# Varying a minibinder against a bacterial glutaredoxin

The binder covers a mixed surface on its target, a glutaredoxin family protein from Pseudomonadota: the start of a helix, an acidic patch and a short run of aromatic residues.

Target sequence: MIQLTLYGRAYCHLCDDMKVALEPFRRDFSFVLHEVDVDSDPVLEGRFGERVPVLLAGTPQTPSEAARELCHYFLDAPAVQAWLAAQTVSD

Starting binder, 68 residues: SPYGVRRFARAALRAYRVLLRKGRPPYMLMYFMSKYVRAVRAGDRRAARRVLRMVREFFREVVRNYRR

Folding the sequences together gives this model.
């Protein structure tokens, strides 16, 4: 199962917009989206707070230095499409 | 100013006007403003300039994404 993590914040319209922009991809791809509030952990706020929302490949447990960032602020549809497609081919 | 206050204010205002036109609350701009003020109050010119660069990047993305 493809895993994605969205680092976001409460009261975040860009975060809501990114989630809305992701929904059409569920037509062609099966994935789990983990939502993490960066304000719950000062380490996360320090790493991601200035870039929220941040969409990364993997789970929240994927080490942040190893996680691939797909986009931030706004959904990058070509990048997300290409990455999701690459994950399904590896079957 | 060694912190680039006029440049910061201009970039933030441009982003704010686009967000306002699109009906988006300016939460990320408020976040950047807080960071900028904190850096200036601490006398941290490097941090203030870094926040200015982030606001400029944010403004470019706002314009690019709301052109469509």
């Amino acid at each position: 199962m493809i895993q994605l993590t969205l680092y976001g914040r409460a009261y975040c319209h860009l975060c809501d917009d990114m989630k809305v922009a992701l929904e059409p991809f569920r037509r062609d791809f099966s994935f789990v989206l983990h939502e993490v509030d960066v304000d719950s952990d000062p380490v996360l706020e320090g790493r991601f707070g200035e870039r929220v929302p941040v969409l990364l490949a993997g789970t929240p447990q994927t080490p942040s230095e190893a996680a691939r960032e797909l986009c931030h602020y706004f959904l990058d549809a070509p990048a997300v499409q290409a990455w999701l497609a690459a994950q399904t081919v590896s079957d | 100013s060694p912190y680039g206050v006029r440049r910061f204010a201009r970039a933030a205002l441009r982003a704010y006007r686009v967000l306002l036109r699109k009906g988006r609350p300016p939460y990320m701009l408020m976040y950047f403003m807080s960071k900028y003020v904190r850096a200036v109050r601490a006398g941290d010119r490097r941090a203030a300039r870094r926040v200015l660069r982030m606001v400029r990047e944010f403004f470019r993305e706002v314009v690019r994404n709301y052109r469509r």

At the target helix, binder Pro25 and Tyr27 rest on target His13, and binder Arg24 forms a salt bridge with target Asp17. The binder's second helix meets the acidic patch, target Glu45 and Glu50, while its third lies along target His72, Tyr73 and Phe74.

All structures and effects described here come from computation, not experiment. Each variant is made from the running best, initially the starting binder, and substitutions always refer to the binder.

## 1. Y31N/F32T/E61I

Compared with the running best, Y31N/F32T/E61I produces looser predicted binding. Beforehand, binder Tyr31 hydrogen-bonds to target Glu45, binder Phe32 touches target Glu50, and binder Glu61 lies against target Tyr73 and Phe74. The variant cannot be placed reliably on the target, and no single substitution can be blamed.

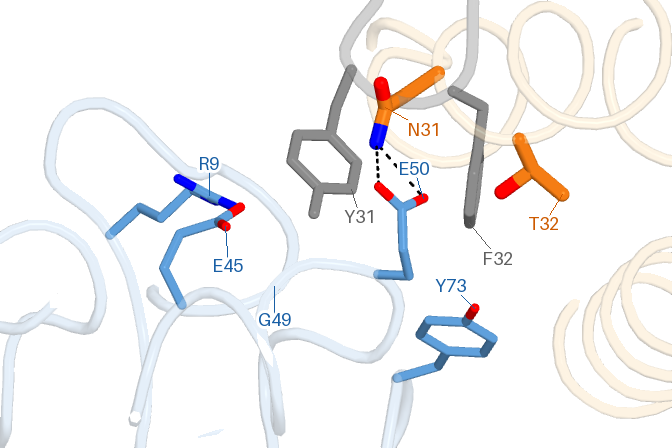
Y31N and F32T near target Arg9, Glu45 and Glu50, with old side chains gray, new ones orange and target residues blue. Only one of the repeated predictions is pictured each time, with dashes for its possible hydrogen bonds; a bond that most other predictions lack is treated as absent in the text.

## 2. Y27D

Introduced into this binder, Y27D is a predicted improvement. In the second helix, Tyr27 leans on target Tyr11 and His13. Aspartate gives up the first contact but hydrogen-bonds to both the backbone and side chain of His13, and binder Met28 now reaches target Glu50. A small carboxylate probably suits the start of a helix, where backbone NH groups lack partners. Y27D is carried forward.

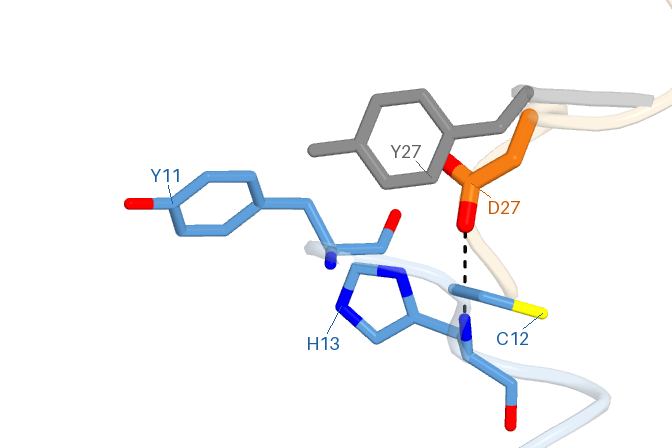
Y27D beside target Tyr11, Cys12 and His13.

## 3. Y31R/F32Y/Y66V

Once Y31R/F32Y/Y66V is introduced, the design becomes a much weaker binder in the model. The original rings cover the acidic patch and, through binder Tyr66, target Phe74. No dependable complex emerges to show what their replacements do.

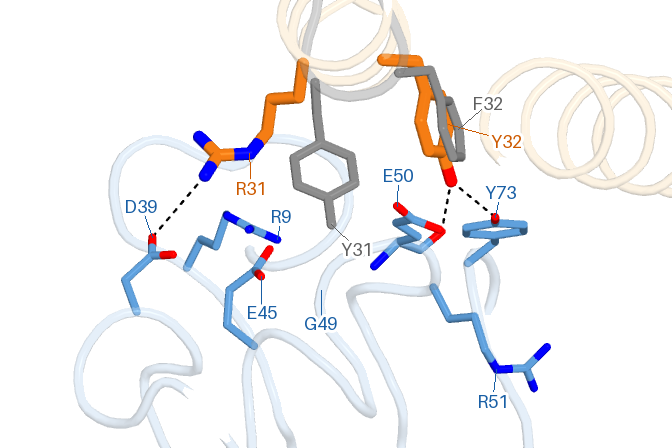
Y31R and F32Y near target Arg9, Glu45, Glu50 and Tyr73.

## 4. N65F

For N65F, the computed verdict is stabilizing for binding. Both side chains sit in the third helix against target Phe74, and a phenyl ring may cover it better. Although binder Glu57 loses its hydrogen bond to target His72, N65F joins the running best.

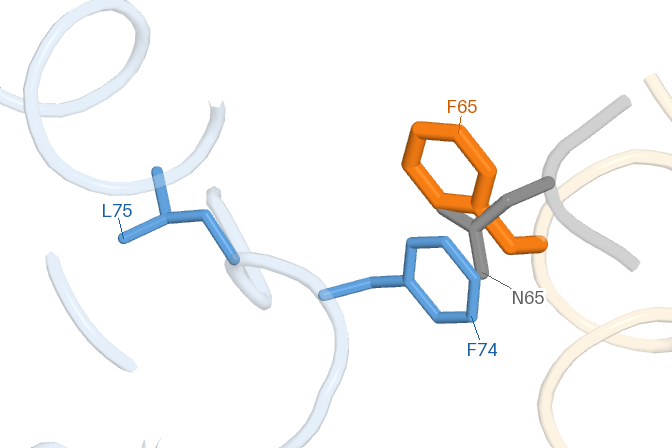
N65F beside target Phe74 and Leu75.

## 5. Y31F

When Y31F is applied, binding is predicted to weaken sharply. The ring still lies against target Arg9, Gly49 and Glu50, but without its hydroxyl it cannot hydrogen-bond to target Glu45. That bond is the likeliest explanation, although binder Asp27 also loses a bond to target His13, while binder Glu57 regains one to target His72.

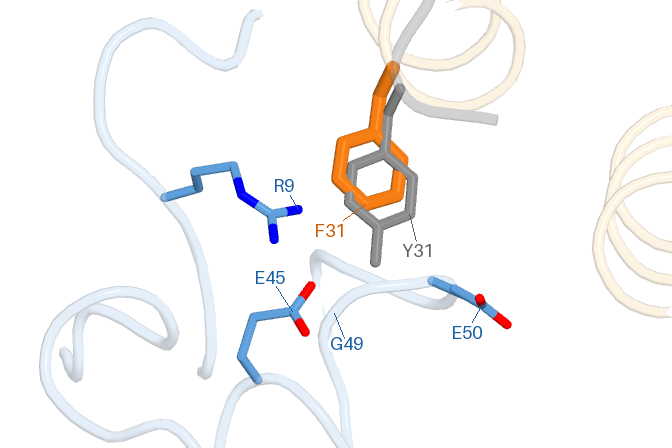
Y31F among target Arg9, Glu45, Gly49 and Glu50.

## 6. R64H

Should R64H be adopted, the target is expected to be held more weakly. Neither residue at this third-helix position keeps a steady contact with the target, so the contacts do not explain the loss.

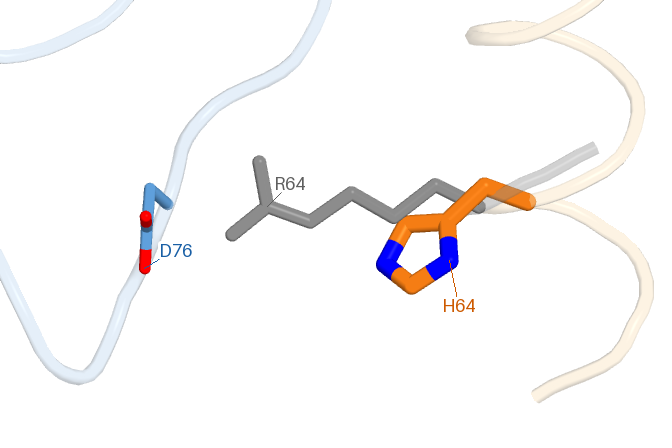
R64H shown with target Asp76.

## 7. M28Q/K35R/F58H

Against the running best, M28Q/K35R/F58H gives far looser modelled binding. Binder Met28 and Phe58 both touch target Tyr73, and binder Lys35 pairs with target Glu50. Making two hydrophobic residues polar may be costly, but the variant has no trustworthy bound arrangement, and its three changes cannot be separated.

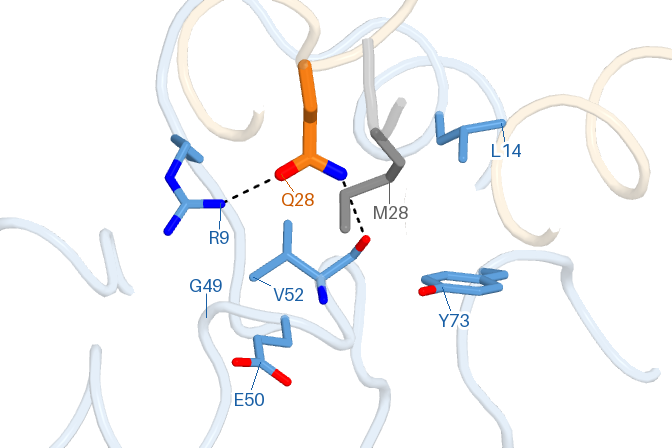
M28Q near target Leu14, Glu50, Val52 and Tyr73.

## 8. Y31E

In this binder, Y31E is a large setback for predicted binding. Glutamate keeps none of the tyrosine's contacts, and binder Asp27 again loses a hydrogen bond to target His13. Besides lacking the ring and hydroxyl, the new residue is probably repelled by the acidic patch.

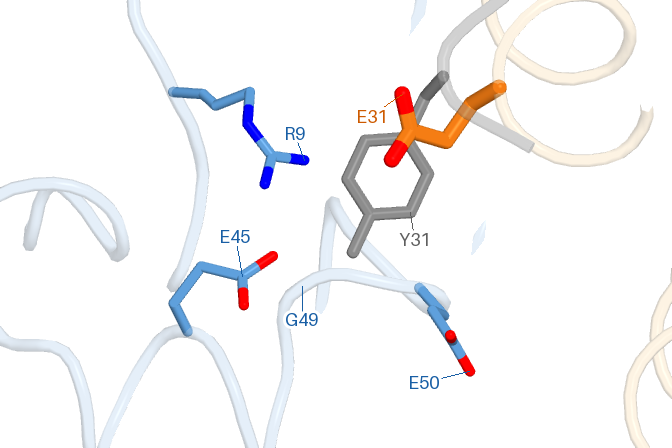
Y31E with target Arg9, Glu45, Gly49 and Glu50.

## 9. D27Y

With D27Y in place, the design is predicted to become a far weaker binder. Restoring tyrosine removes the carboxylate that bonds to target His13, and the binder's placement becomes uncertain. This supports the idea that those hydrogen bonds help anchor it.

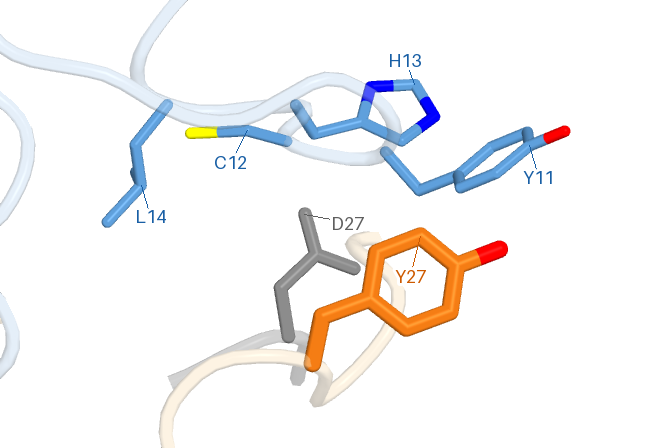
D27Y beside target Tyr11, Cys12, His13 and Leu14.

## 10. K35R

The change K35R is computed to be destabilizing for binding. Binder Lys35, in the second helix, both lies against target Glu50 and forms a salt bridge with it. Arginine bridges to target Glu45 as well but loses the packing, which suggests that close fit matters more here than another charge pair.

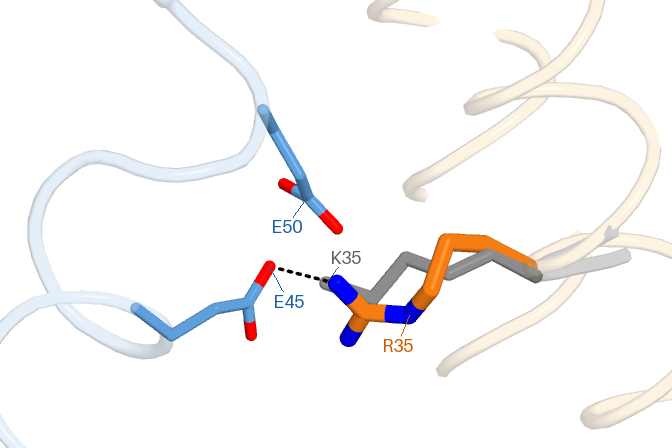
K35R with target Glu45 and Glu50.

## 11. D27N/F32D/E61K

Applying D27N/F32D/E61K is expected to weaken binding greatly. It neutralizes the partner of target His13, puts an acid where a ring meets target Glu50, and reverses a charge beside target Tyr73. Any of these could hurt, and there is no reliable complex to tell them apart.

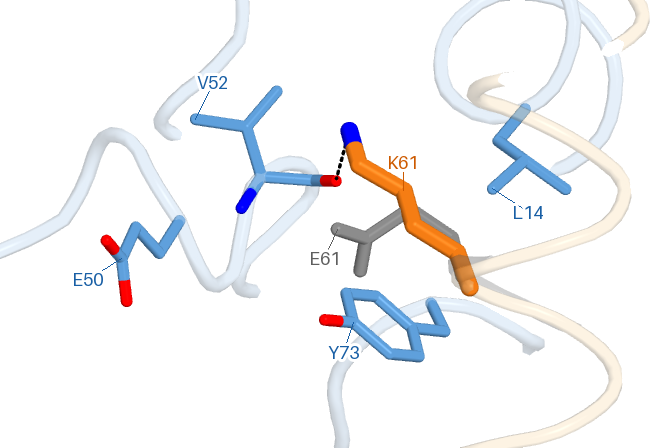
E61K near target Leu14, Glu50, Val52 and Tyr73, with the old binder laid onto the new pose.

## 12. M54A

If M54A is adopted, the model has the target held more tightly. Alanine, in the third helix, still touches target Glu50. Binder Arg50 loses its salt bridge to that residue, but binder Tyr31 gains a hydrogen bond to the target's Gly49 backbone, binder Lys35 pairs with target Glu45, and binder Glu57 bonds to target His72. Less bulk may let these neighbours settle closer. M54A is kept.

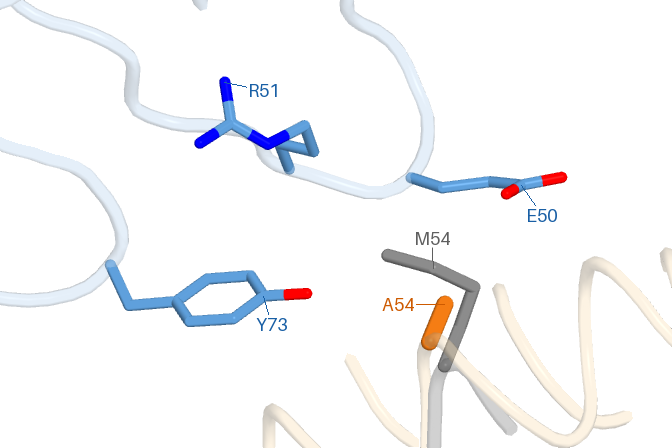
M54A near target Glu50, Arg51 and Tyr73.

## 13. A54K

Relative to the running best, A54K produces looser computed binding. Despite its complementary charge, lysine only grazes target Glu50. The three interactions gained with alanine disappear and the salt bridge from binder Arg50 returns, consistent with a long side chain getting in the way.

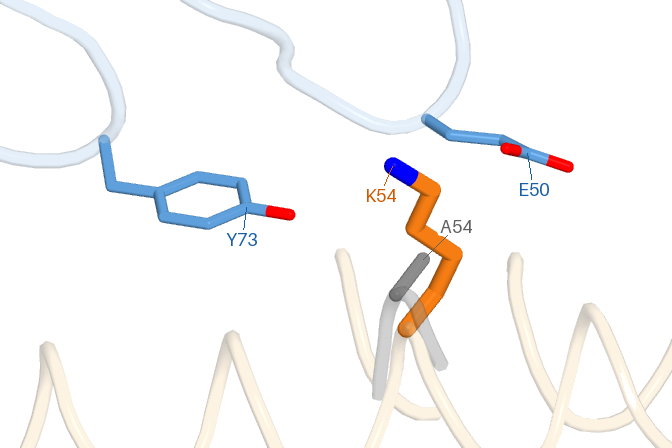
A54K with target Glu50 and Tyr73.

## 14. A54N/E61V/F65Y

Introduced together, A54N/E61V/F65Y is a predicted setback for binding. Binder Asn54 adds a hydrogen bond to target Glu50, and binder Val61 and Tyr65 keep their predecessors' aromatic partners, but binder Glu57 slips off target Tyr73. An added hydrogen bond evidently does not guarantee a gain, though the responsible substitution is unclear.

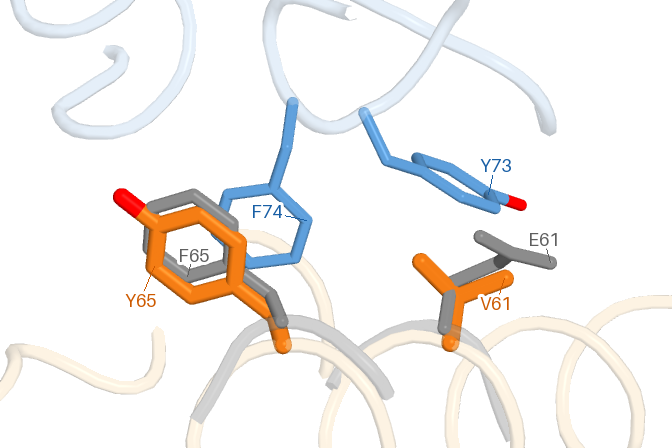
E61V and F65Y beside target Tyr73 and Phe74.

## 15. F32L/F65N/R67G

Once F32L/F65N/R67G is introduced, the design becomes a tighter binder by prediction. Binder Leu32 still meets target Glu50, binder Asn65 still meets target Phe74, and loop position 67 has no lasting contact either way. Binder Met28 gains contact with target Tyr73 and binder Arg50 regains its salt bridge, while binder Tyr31 loses its bond to target Gly49 and binder Ala54 draws away from target Glu50. All three substitutions are carried forward, undoing N65F, and none can be credited alone.

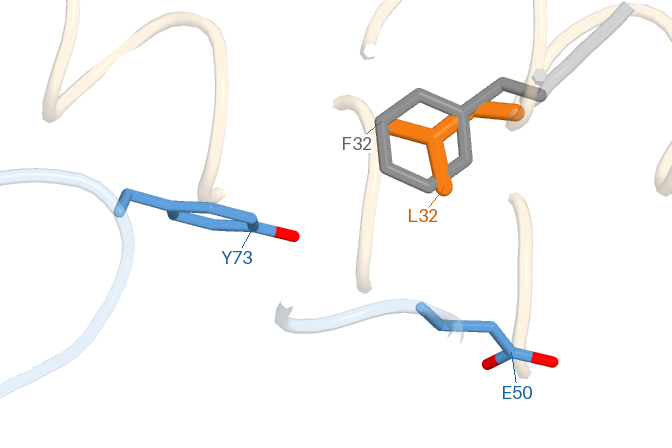
F32L beside target Glu50 and Tyr73.

## 16. L32Y

The modelled verdict on L32Y is destabilizing for binding. Tyrosine adds hydrogen bonds to target Tyr73 and the target's Glu50 backbone, but binder Met28 loses contact with target Leu14 and Tyr73. The larger ring may make its bonds at the expense of its neighbour's hydrophobic packing.

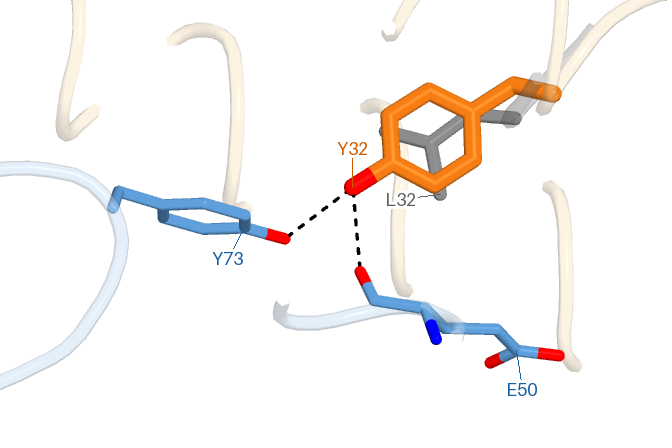
L32Y beside target Glu50 and Tyr73.

## 17. R24N/V51Y/A54Y

When R24N/V51Y/A54Y is applied, predicted binding weakens markedly. In the binder's loop, Asn24 offers target Asp17 a hydrogen bond in place of a salt bridge. Both new tyrosines press on target Glu50, which their predecessors hardly reach, while binder Asp27 stops packing against target Cys12 and His13. Lost charge and added bulk may both contribute.

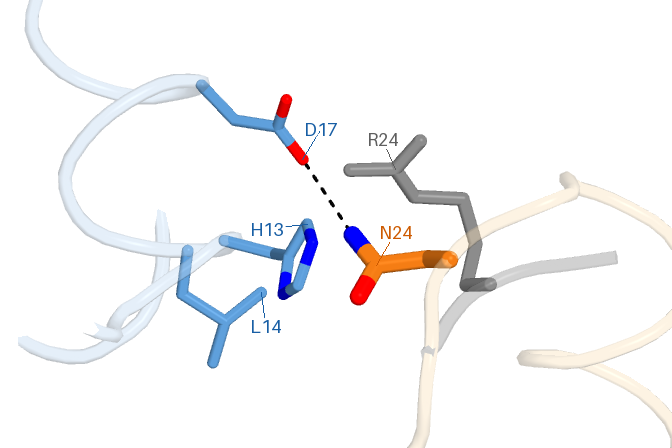
R24N near target His13, Leu14 and Asp17.

## 18. R24P

Should R24P be adopted, the target is expected to be held far more weakly. Proline touches target Leu14 but cannot pair with target Asp17, and binder Asp27 again loses its packing. The missing salt bridge is a plausible cause, though proline may also reshape the loop.

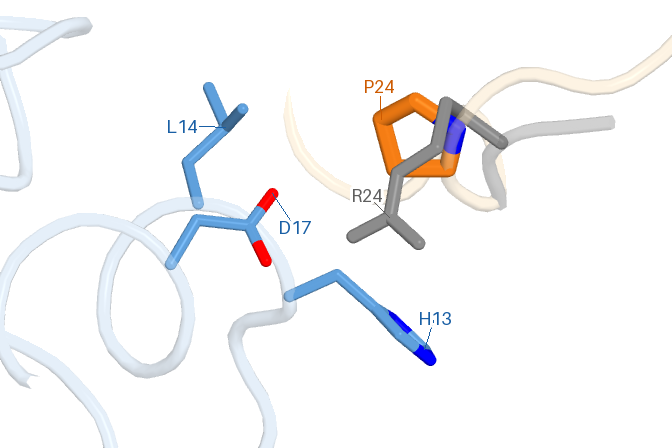
R24P near target His13, Leu14 and Asp17.

## What the target wants from a binder

The best design is variant 15, which differs from the start by Y27D/F32L/M54A/R67G. Its interface is modelled with confidence, and it is predicted to bind far better than the starting binder.

Final sequence: SPYGVRRFARAALRAYRVLLRKGRPPDMLMYLMSKYVRAVRAGDRRAARRVLRAVREFFREVVRNYGR

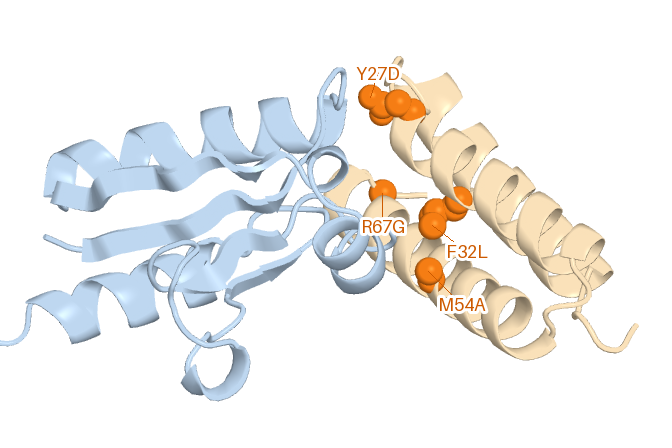
The final complex, with the target pale blue, the binder pale orange and side chains that differ from the start as orange spheres.

At the target helix, the predictions favor aspartate at binder position 27 to hydrogen-bond with target His13, and arginine at 24 to pair with target Asp17. At the acidic patch they favor tyrosine at binder position 31, with its hydroxyl on target Glu45, lysine over arginine at 35, and a small residue such as alanine at 54.

The favored design also keeps hydrophobic binder Met28 and Phe58 over target Leu14 and Tyr73, and surrounds target Phe74 with binder positions 61, 62, 65 and 66, although most of these are not tested singly. At binder position 65, phenylalanine helps as a lone substitution, yet the best design carries asparagine.

The predictions argue against bulk at binder position 54, tyrosine at 27 or 32, and replacing binder Arg24 or Tyr31. They also disfavor a new polar bond that comes at the cost of existing packing.